# A ranked series of nanobody variants against ENPP4

The target is human ENPP4 (UniProt Q9Y6X5), an enzyme of the ectonucleotide pyrophosphatase/phosphodiesterase family. The nanobody's site on it consists mostly of helices and neighboring loops.

Target sequence: LPPKLLLVSFDGFRADYLKNYEFPHLQNFIKEGVLVEHVKNVFITKTFPNHYSIVTGLYEESHGIVANSMYDAVTKKHFSDSNDKDPFWWNEAVPIWVTNQLQENRSSAAAMWPGTDVPIHDTISSYFMNYNSSVSFEERLNNITMWLNNSNPPVTFATLYWEEPDASGHKYGPEDKENMSRVLKKIDDLIGDLVQRLKMLGLWENLNVIITSDHGMTQCSQDRLINLDSCIDHSYYTLIDLSPVAAILPKINRTEVYNKLKNCSPHMNVYLKEDIPNRFYYQHNDRIQPIILVADEGWTIVLNESSQKLGDHGYDNSLPSMHPFLAAHGPAFHKGYKHSTINIVDIYPMMCHILGLKPHPNNGTFGHTKCLLVDQWCI

Starting nanobody: EVQLVESGGGLVQPGGSLRLSCAASGFTFDDYDMSWVRQAPGKGLEWVADIWQSGSEDFYVDSVKGRFTISRDNAKKSLYLQMNSLRAEDTAVYYCAREDWSWKKGFLYDHRGQGTLVTVSS

Modelled complex:
């Protein structure tokens, strides 16, 4: 039988939460498995792009999900609440669950992972839940474990997504130790429930489990606002995305718009598309707008004087505050091994290896993760 | 139609107490975390407290910890804020807000009421 893999994401789980808070259940998971202390994610450090990078191994410019809010100038389409399930947005890449279930005698299952309720290349996950944030973690876990145990053809790749600690990080800020400690304790309890359920169902010994996240979180403040309206009139551009990476579509000459913005704030970098730093791998897609604004860490770009968030993400992917972690347990993984850093795109070729799948062309490097795996020589 | 109606505001002297109420209708109240947010004149919205859907977890901004208590009664579809030891800087319009999470926007308040004014003045 092919090996089985469960990929779990807790949205917005900053890597250094592991050292700054208590996680008895997650620490037991790590003790019997592997830990990657920092995962360098893709720019921009937002939810949709990074979840798709995990499952495709591609930078955002290559998989086409370049932000949480997008505009495609060729088709005149906006990526919005009403059309985020249009396959048009997702079809520039092939996610691992599609590749997996097209193999003979295999299925894929999904509980809320971004994109799994979309028919990508005319293929939707064999078992899935339509996204609904009000569905409890327990119900998501019940569905995933039912599908792993009772499906024909068998589910060999499954995903599970949870909105915390991202939601609480935005609300309370990552520096509020009291509030975040209580939130993170509940997440650790959910991890304990996950492991206990897998053990009780007889899945634990033969299932590979990856627990990871898409990005971290940094502290914001009402004292660190960049008021875009004070620098440029709305009539000169269309705003595609606002903060912390604003995406600007000029309505007038691009150079004129750039000149109005370039001195707007010392806490914001203004880039023409061709001048975006190469290290971002964020240039070669028509959905990336002609001008982007990148706020310094902890600064918020606003149209008015207020912001409700005490924490945010989306900043430069070199910032440690933007990095998640990765932990894994199962027959493919060593026990008690720690690794310092991988790139988030490296997760895809590793998962393909575990599942015996041929990876599509991608930006990941298998060698970066081979030391996590029992069947590989590590030097 | 989602409706949130705040009440209980008024004029109170420093050190005094008020209890705010919010009546919710048009949605399954038990499925949502709820917040109190406030807005002083000429200022932006400030989060004050929230309470998770079961009522078992409550969270506060530092400036009100130990003075304010958020609570909910899911049977009555009601949210409350007990405000003690009030200070002049607590003067604001207080709003009952429903929380939601959106992949595109992250955390947000998708509905709020018209607000109730609290004035703390000697």

Numbering runs sequentially along each chain, without an antibody scheme. At the start, the binder's CDR2 lies against target Tyr172, Asn179, Arg182 and Val183, while CDR3 reaches toward target Phe48, Pro114 and Tyr131. Acidic residues from all three CDRs meet target Lys171.

Each trial compares a variant with the parent, the best design so far. All structures and changes in binding described here are predictions, not measurements.

## Trial 1: p.Lys104Ala

Binder Lys104, in CDR3, forms salt bridges with target Asp81 and Asp84 and lies against Asn68, Phe79 and Ser80. What happens when it is trimmed to alanine?

Result: The variant ranks about level, and the parent stays. Alanine only grazes target Asn68 and Asp81, while binder Ser102 gains a hydrogen bond to that aspartate. The salt bridges may contribute little overall, or new contacts may offset their loss.

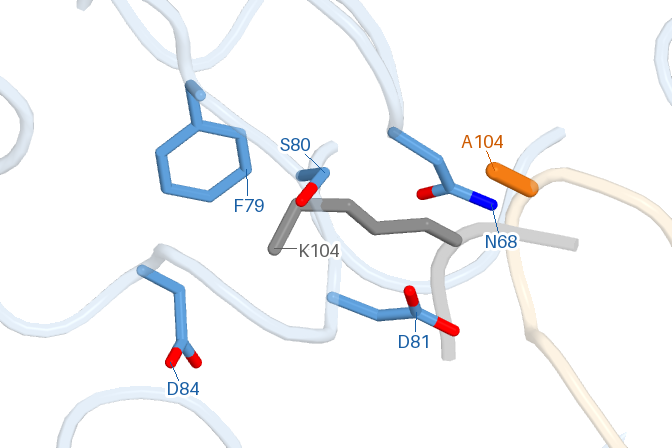
p.Lys104Ala near target Asn68, Asp81 and Asp84, with the old side chain gray, the new one orange and target residues blue. Here and below, any dashes link polar atoms that lie close in one sampled model; the discussion ignores those that don't recur across predictions.

## Trial 2: p.Trp103Tyr

The binder's neighboring Trp103 nestles among target Phe48, Pro114, Tyr131 and Tyr161. How does a tyrosine fare there?

Result: Predicted binding is stronger, and this variant becomes the parent. Tyrosine keeps those partners and adds target Thr47, while binder Ser102 and Lys104 now touch target Tyr131. The smaller ring plausibly lets the loop settle more closely into this aromatic pocket.

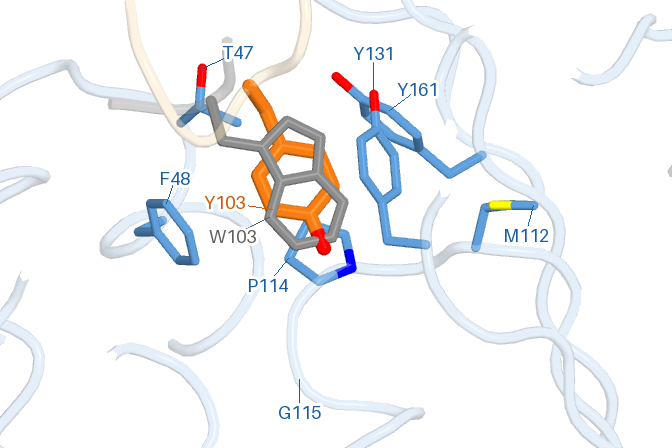
p.Trp103Tyr among target Thr47, Phe48, Pro114, Tyr131 and Tyr161.

## Trial 3: p.Leu108Thr

In this parent, CDR3 residue Leu108 rests against target Lys171. Does a shorter, more polar threonine make a difference?

Result: The calculation has no real preference, so the parent is kept. Threonine makes no lasting contact with the target, though the binder's framework backbone gains hydrogen bonds to target Gln222. Leucine's direct contact appears dispensable.

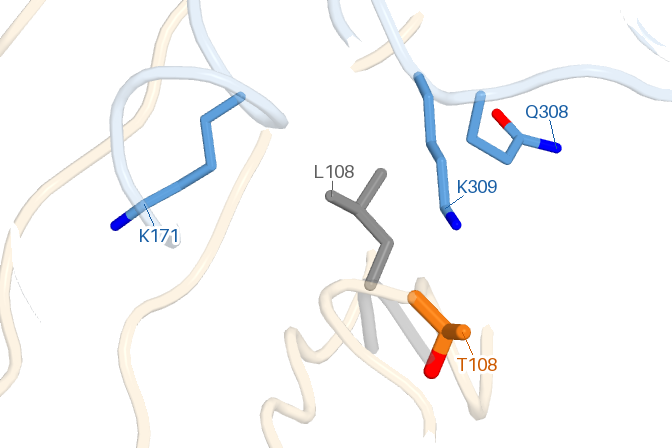
p.Leu108Thr with target Lys171, Gln308 and Lys309.

## Trial 4: p.Phe59His

Binder Phe59, in CDR2, covers target Tyr172, Asn179, Arg182 and Val183. What does a histidine ring do in its place?

Result: It ranks far lower and is dropped. The complex cannot be modelled with confidence, so there are no new contacts to interpret. A smaller, polar ring may be poorly suited to covering the target's tyrosine and valine.

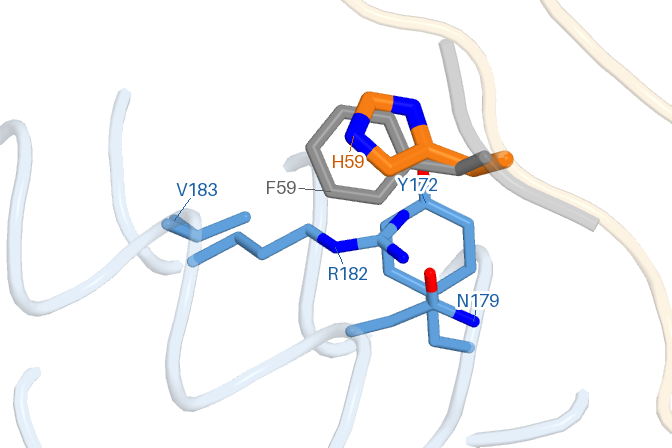
p.Phe59His beside target Tyr172, Asn179, Arg182 and Val183.

## Trial 5: p.Leu108Ser

Consider binder Leu108 again, still touching target Lys171. What if it becomes serine?

Result: The calculation strongly disfavors it, and leucine stays. No reliable binding arrangement emerges. Since threonine gives up the same contact harmlessly, the cause may lie within the binder: serine lacks the branching and methyl group that might help support CDR3.

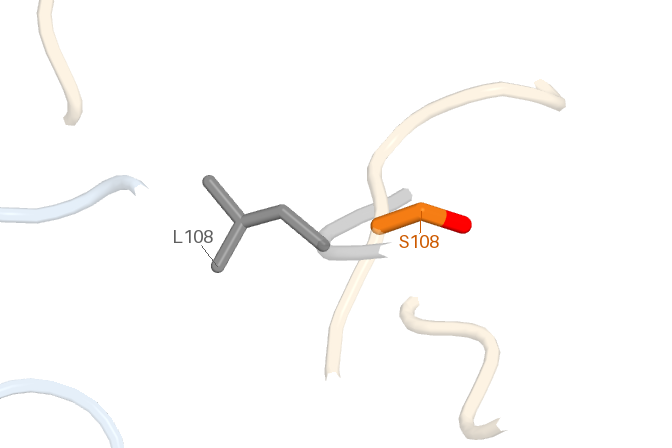
p.Leu108Ser, with the parent binder superimposed on the variant's pose.

## Trial 6: p.Ser102Gln

Ser102, in the binder's CDR3, sits against target Tyr131. How does the longer reach of glutamine affect things?

Result: Predicted binding is much weaker, and the parent stands. The binder's placement becomes uncertain, leaving no contacts to explain why. One possibility is that this part of the loop has room only for a small side chain.

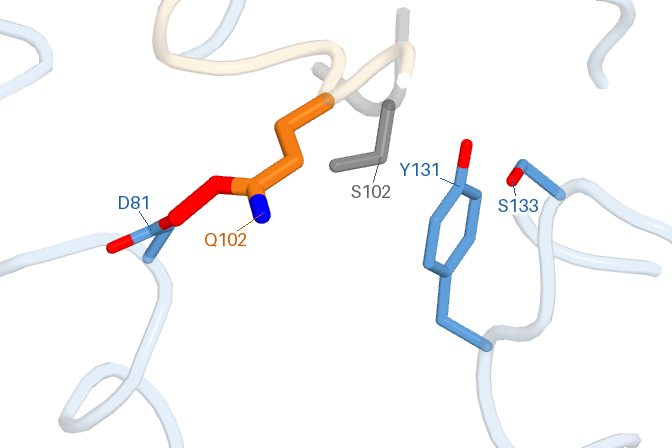
p.Ser102Gln near target Asp81, Tyr131 and Ser133.

## Trial 7: p.Leu108Asn

Asparagine resembles leucine in shape but ends in a polar amide. What follows when it replaces binder Leu108, beside target Lys171?

Result: The variant is far inferior by the score and is set aside, with no trustworthy model of the complex. Leucine and threonine both offer a methyl-bearing branch, which serine and asparagine lack. This suggests that the position needs some nonpolar surface, whatever the side chain's size.

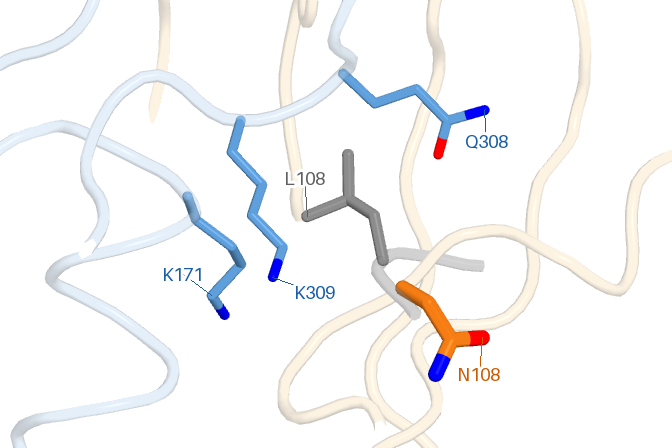
p.Leu108Asn with target Lys171, Gln308 and Lys309.

## Trial 8: p.Phe59Tyr

Return to binder Phe59, on target Tyr172, Asn179, Arg182 and Val183. Does adding a hydroxyl to the ring matter?

Result: The variant ranks slightly higher and is carried forward. Tyrosine touches the same residues, and the only gain is elsewhere, a backbone hydrogen bond between binder Tyr103 and target Tyr131. Local contacts do not explain the small advantage, but the contrast with histidine suggests a preference for a larger, less polar ring.

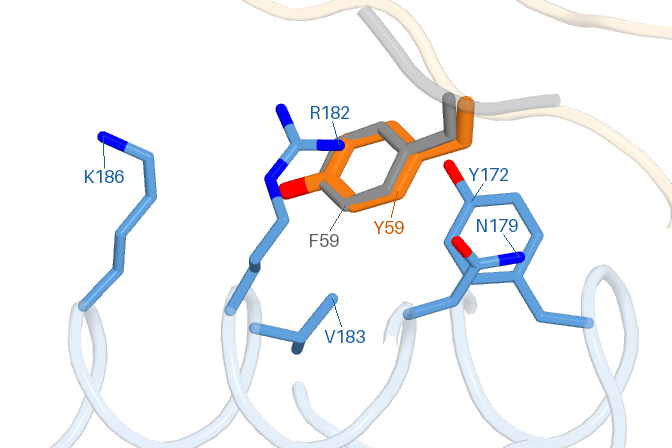
p.Phe59Tyr beside target Tyr172, Asn179, Arg182, Val183 and Lys186.

## Trial 9: p.Lys104Asn

Binder Lys104 now touches target Phe48, Asp81 and Tyr131, pairs with Asp84 and Asp117, and lies near the positive Lys85. How does a neutral asparagine compare?

Result: It is superior by the score, giving a new parent. Asparagine keeps the contact with target Phe48, and binder Tyr103 gains a hydrogen bond to target Lys85. Relief of charge repulsion may help. Yet alanine also removed the charge, without benefit in an earlier parent, so the amide or the changed surroundings probably matter too.

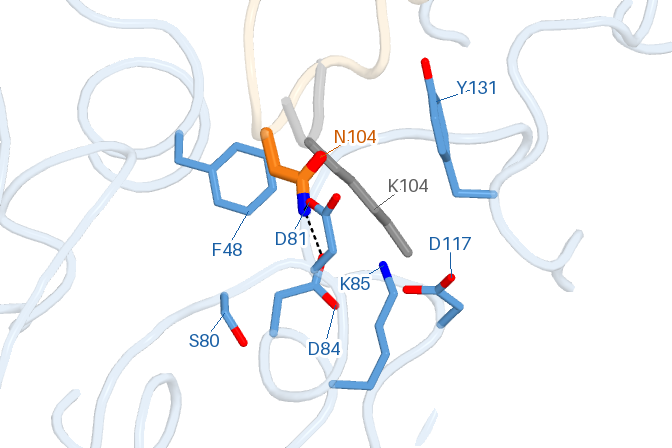
p.Lys104Asn among target Phe48, Asp81, Asp84, Lys85 and Asp117.

## Trial 10: p.Phe107Asp

Phe107, in the binder's CDR3, leans on target His170 and Lys171. What comes of trading this ring for a negative charge?

Result: Predicted binding weakens, so phenylalanine remains. Aspartate merely brushes target Gln308, and binder Asp33 loses its salt bridge to target Lys171. That lysine already has acidic partners in the parent and probably benefits more from nonpolar cover.

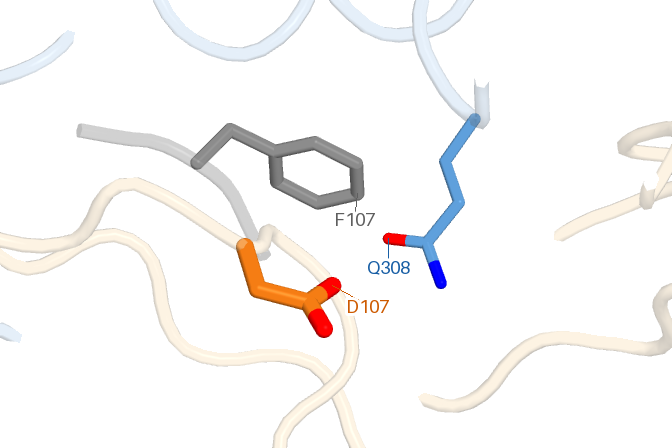
p.Phe107Asp near target Gln308, with the parent binder superimposed on the variant's pose.

## Trial 11: p.Trp101Ile

In the current parent, CDR3 residue Trp101 contacts target Ala167. What is the effect of a compact, branched isoleucine?

Result: The calculation strongly favors it, and it joins the parent. Isoleucine still meets target Ala167, while binder Trp52 reaches target Glu164 and binder Gln53 hydrogen-bonds to the backbone of target Ser134. Shedding bulk while keeping the hydrophobic contact may let CDR2 seat more closely.

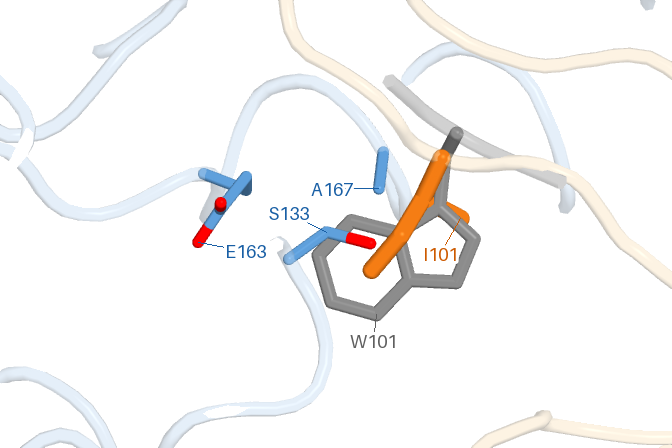
p.Trp101Ile near target Ser133, Glu163 and Ala167.

## Trial 12: p.Phe107Asp

With Ile101 in place, binder Phe107 still lies on target His170 and Lys171. How does aspartate fare in this setting?

Result: It again ranks lower and is not kept. Aspartate finds no stable partner, both recently gained CDR2 contacts disappear, and binder Tyr103 loses its bond to target Lys85. A setback in two parents strengthens the inference that the ring helps position the binder.

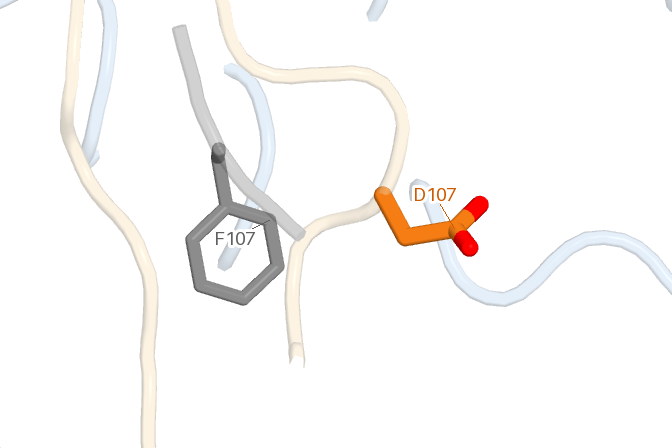
p.Phe107Asp, with the parent binder overlaid on the variant's pose.

## Trial 13: p.Phe107Leu

Leucine is hydrophobic without being aromatic. What happens when it replaces binder Phe107 against target His170 and Lys171?

Result: Predicted binding is probably weaker, and the parent is unchanged. Leucine retains both contacts and adds target Lys309, but binder Asp100 comes near the similarly charged target Asp81. That repulsion, or the loss of a flat ring face, could account for a decline.

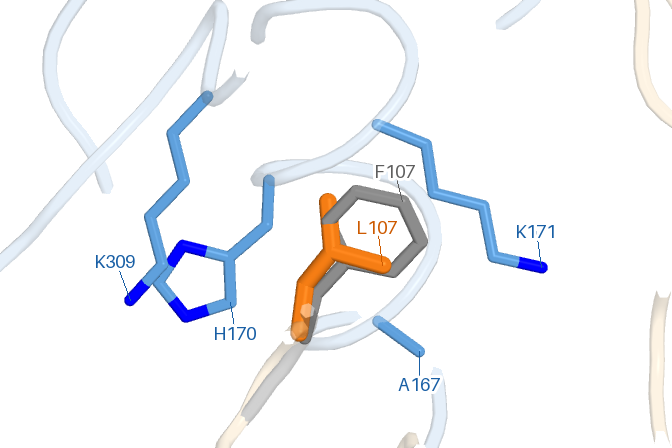
p.Phe107Leu with target Ala167, His170, Lys171 and Lys309.

## Trial 14: p.Trp52Asn

Binder Trp52, in CDR2, touches target Glu164 and hydrogen-bonds to target Tyr172. What does the much smaller asparagine change?

Result: The ranking is essentially the same, and tryptophan is retained. Asparagine makes no persistent target contact, while binder Asp33 loses its salt bridge and binder Gln53 its hydrogen bond. The contacts do not explain this tolerance, which also cautions against crediting the CDR2 contacts alone for the gain from p.Trp101Ile.

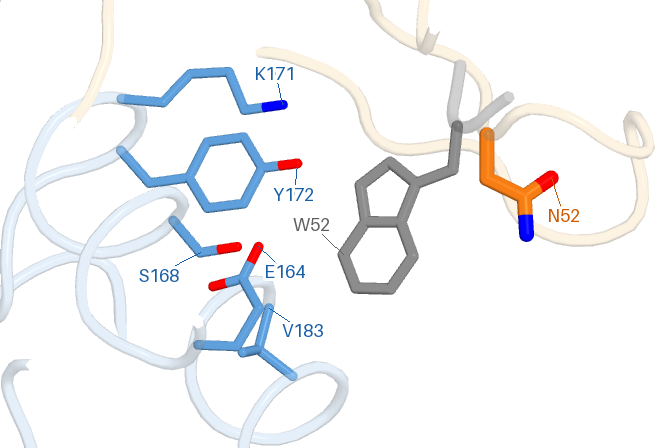
p.Trp52Asn near target Glu164, Ser168, Lys171 and Tyr172.

## The design with p.Phe59Tyr + p.Trp101Ile + p.Trp103Tyr + p.Lys104Asn

The best design of the series comes from trial 11. It carries these four mutations and ranks far higher than the starting nanobody.

Final sequence: EVQLVESGGGLVQPGGSLRLSCAASGFTFDDYDMSWVRQAPGKGLEWVADIWQSGSEDYYVDSVKGRFTISRDNAKKSLYLQMNSLRAEDTAVYYCAREDISYNKGFLYDHRGQGTLVTVSS

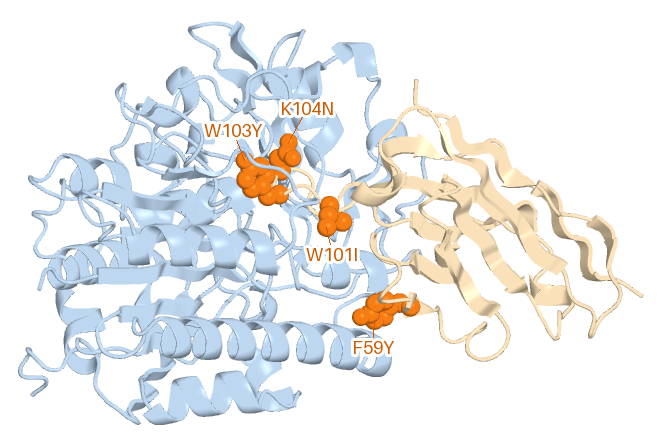
The whole complex, with the target pale blue, the binder pale orange and the side chains that differ from the start as orange spheres.

## What does this target want from a binder?

The predictions favor acidic and nonpolar partners around target Lys171. Binder Asp33, Asp50 and Glu99 supply the salt bridges, though none is varied here, and Phe107 supplies the cover. Binder position 59 does best with tyrosine, narrowly ahead of phenylalanine, on target Tyr172 and Val183.

In CDR3, the calculation prefers moderate size: isoleucine at 101 against target Ala167, a small serine at 102, and tyrosine at 103 in the aromatic pocket. At 104 it favors neutral asparagine, which in the final model touches target Phe48 and hydrogen-bonds to target Asp81. Binder position 108 accepts leucine or threonine, and position 52 tolerates asparagine.

The predictions argue against histidine at binder position 59, glutamine at 102, serine or asparagine at 108, and aspartate, and probably leucine, at 107.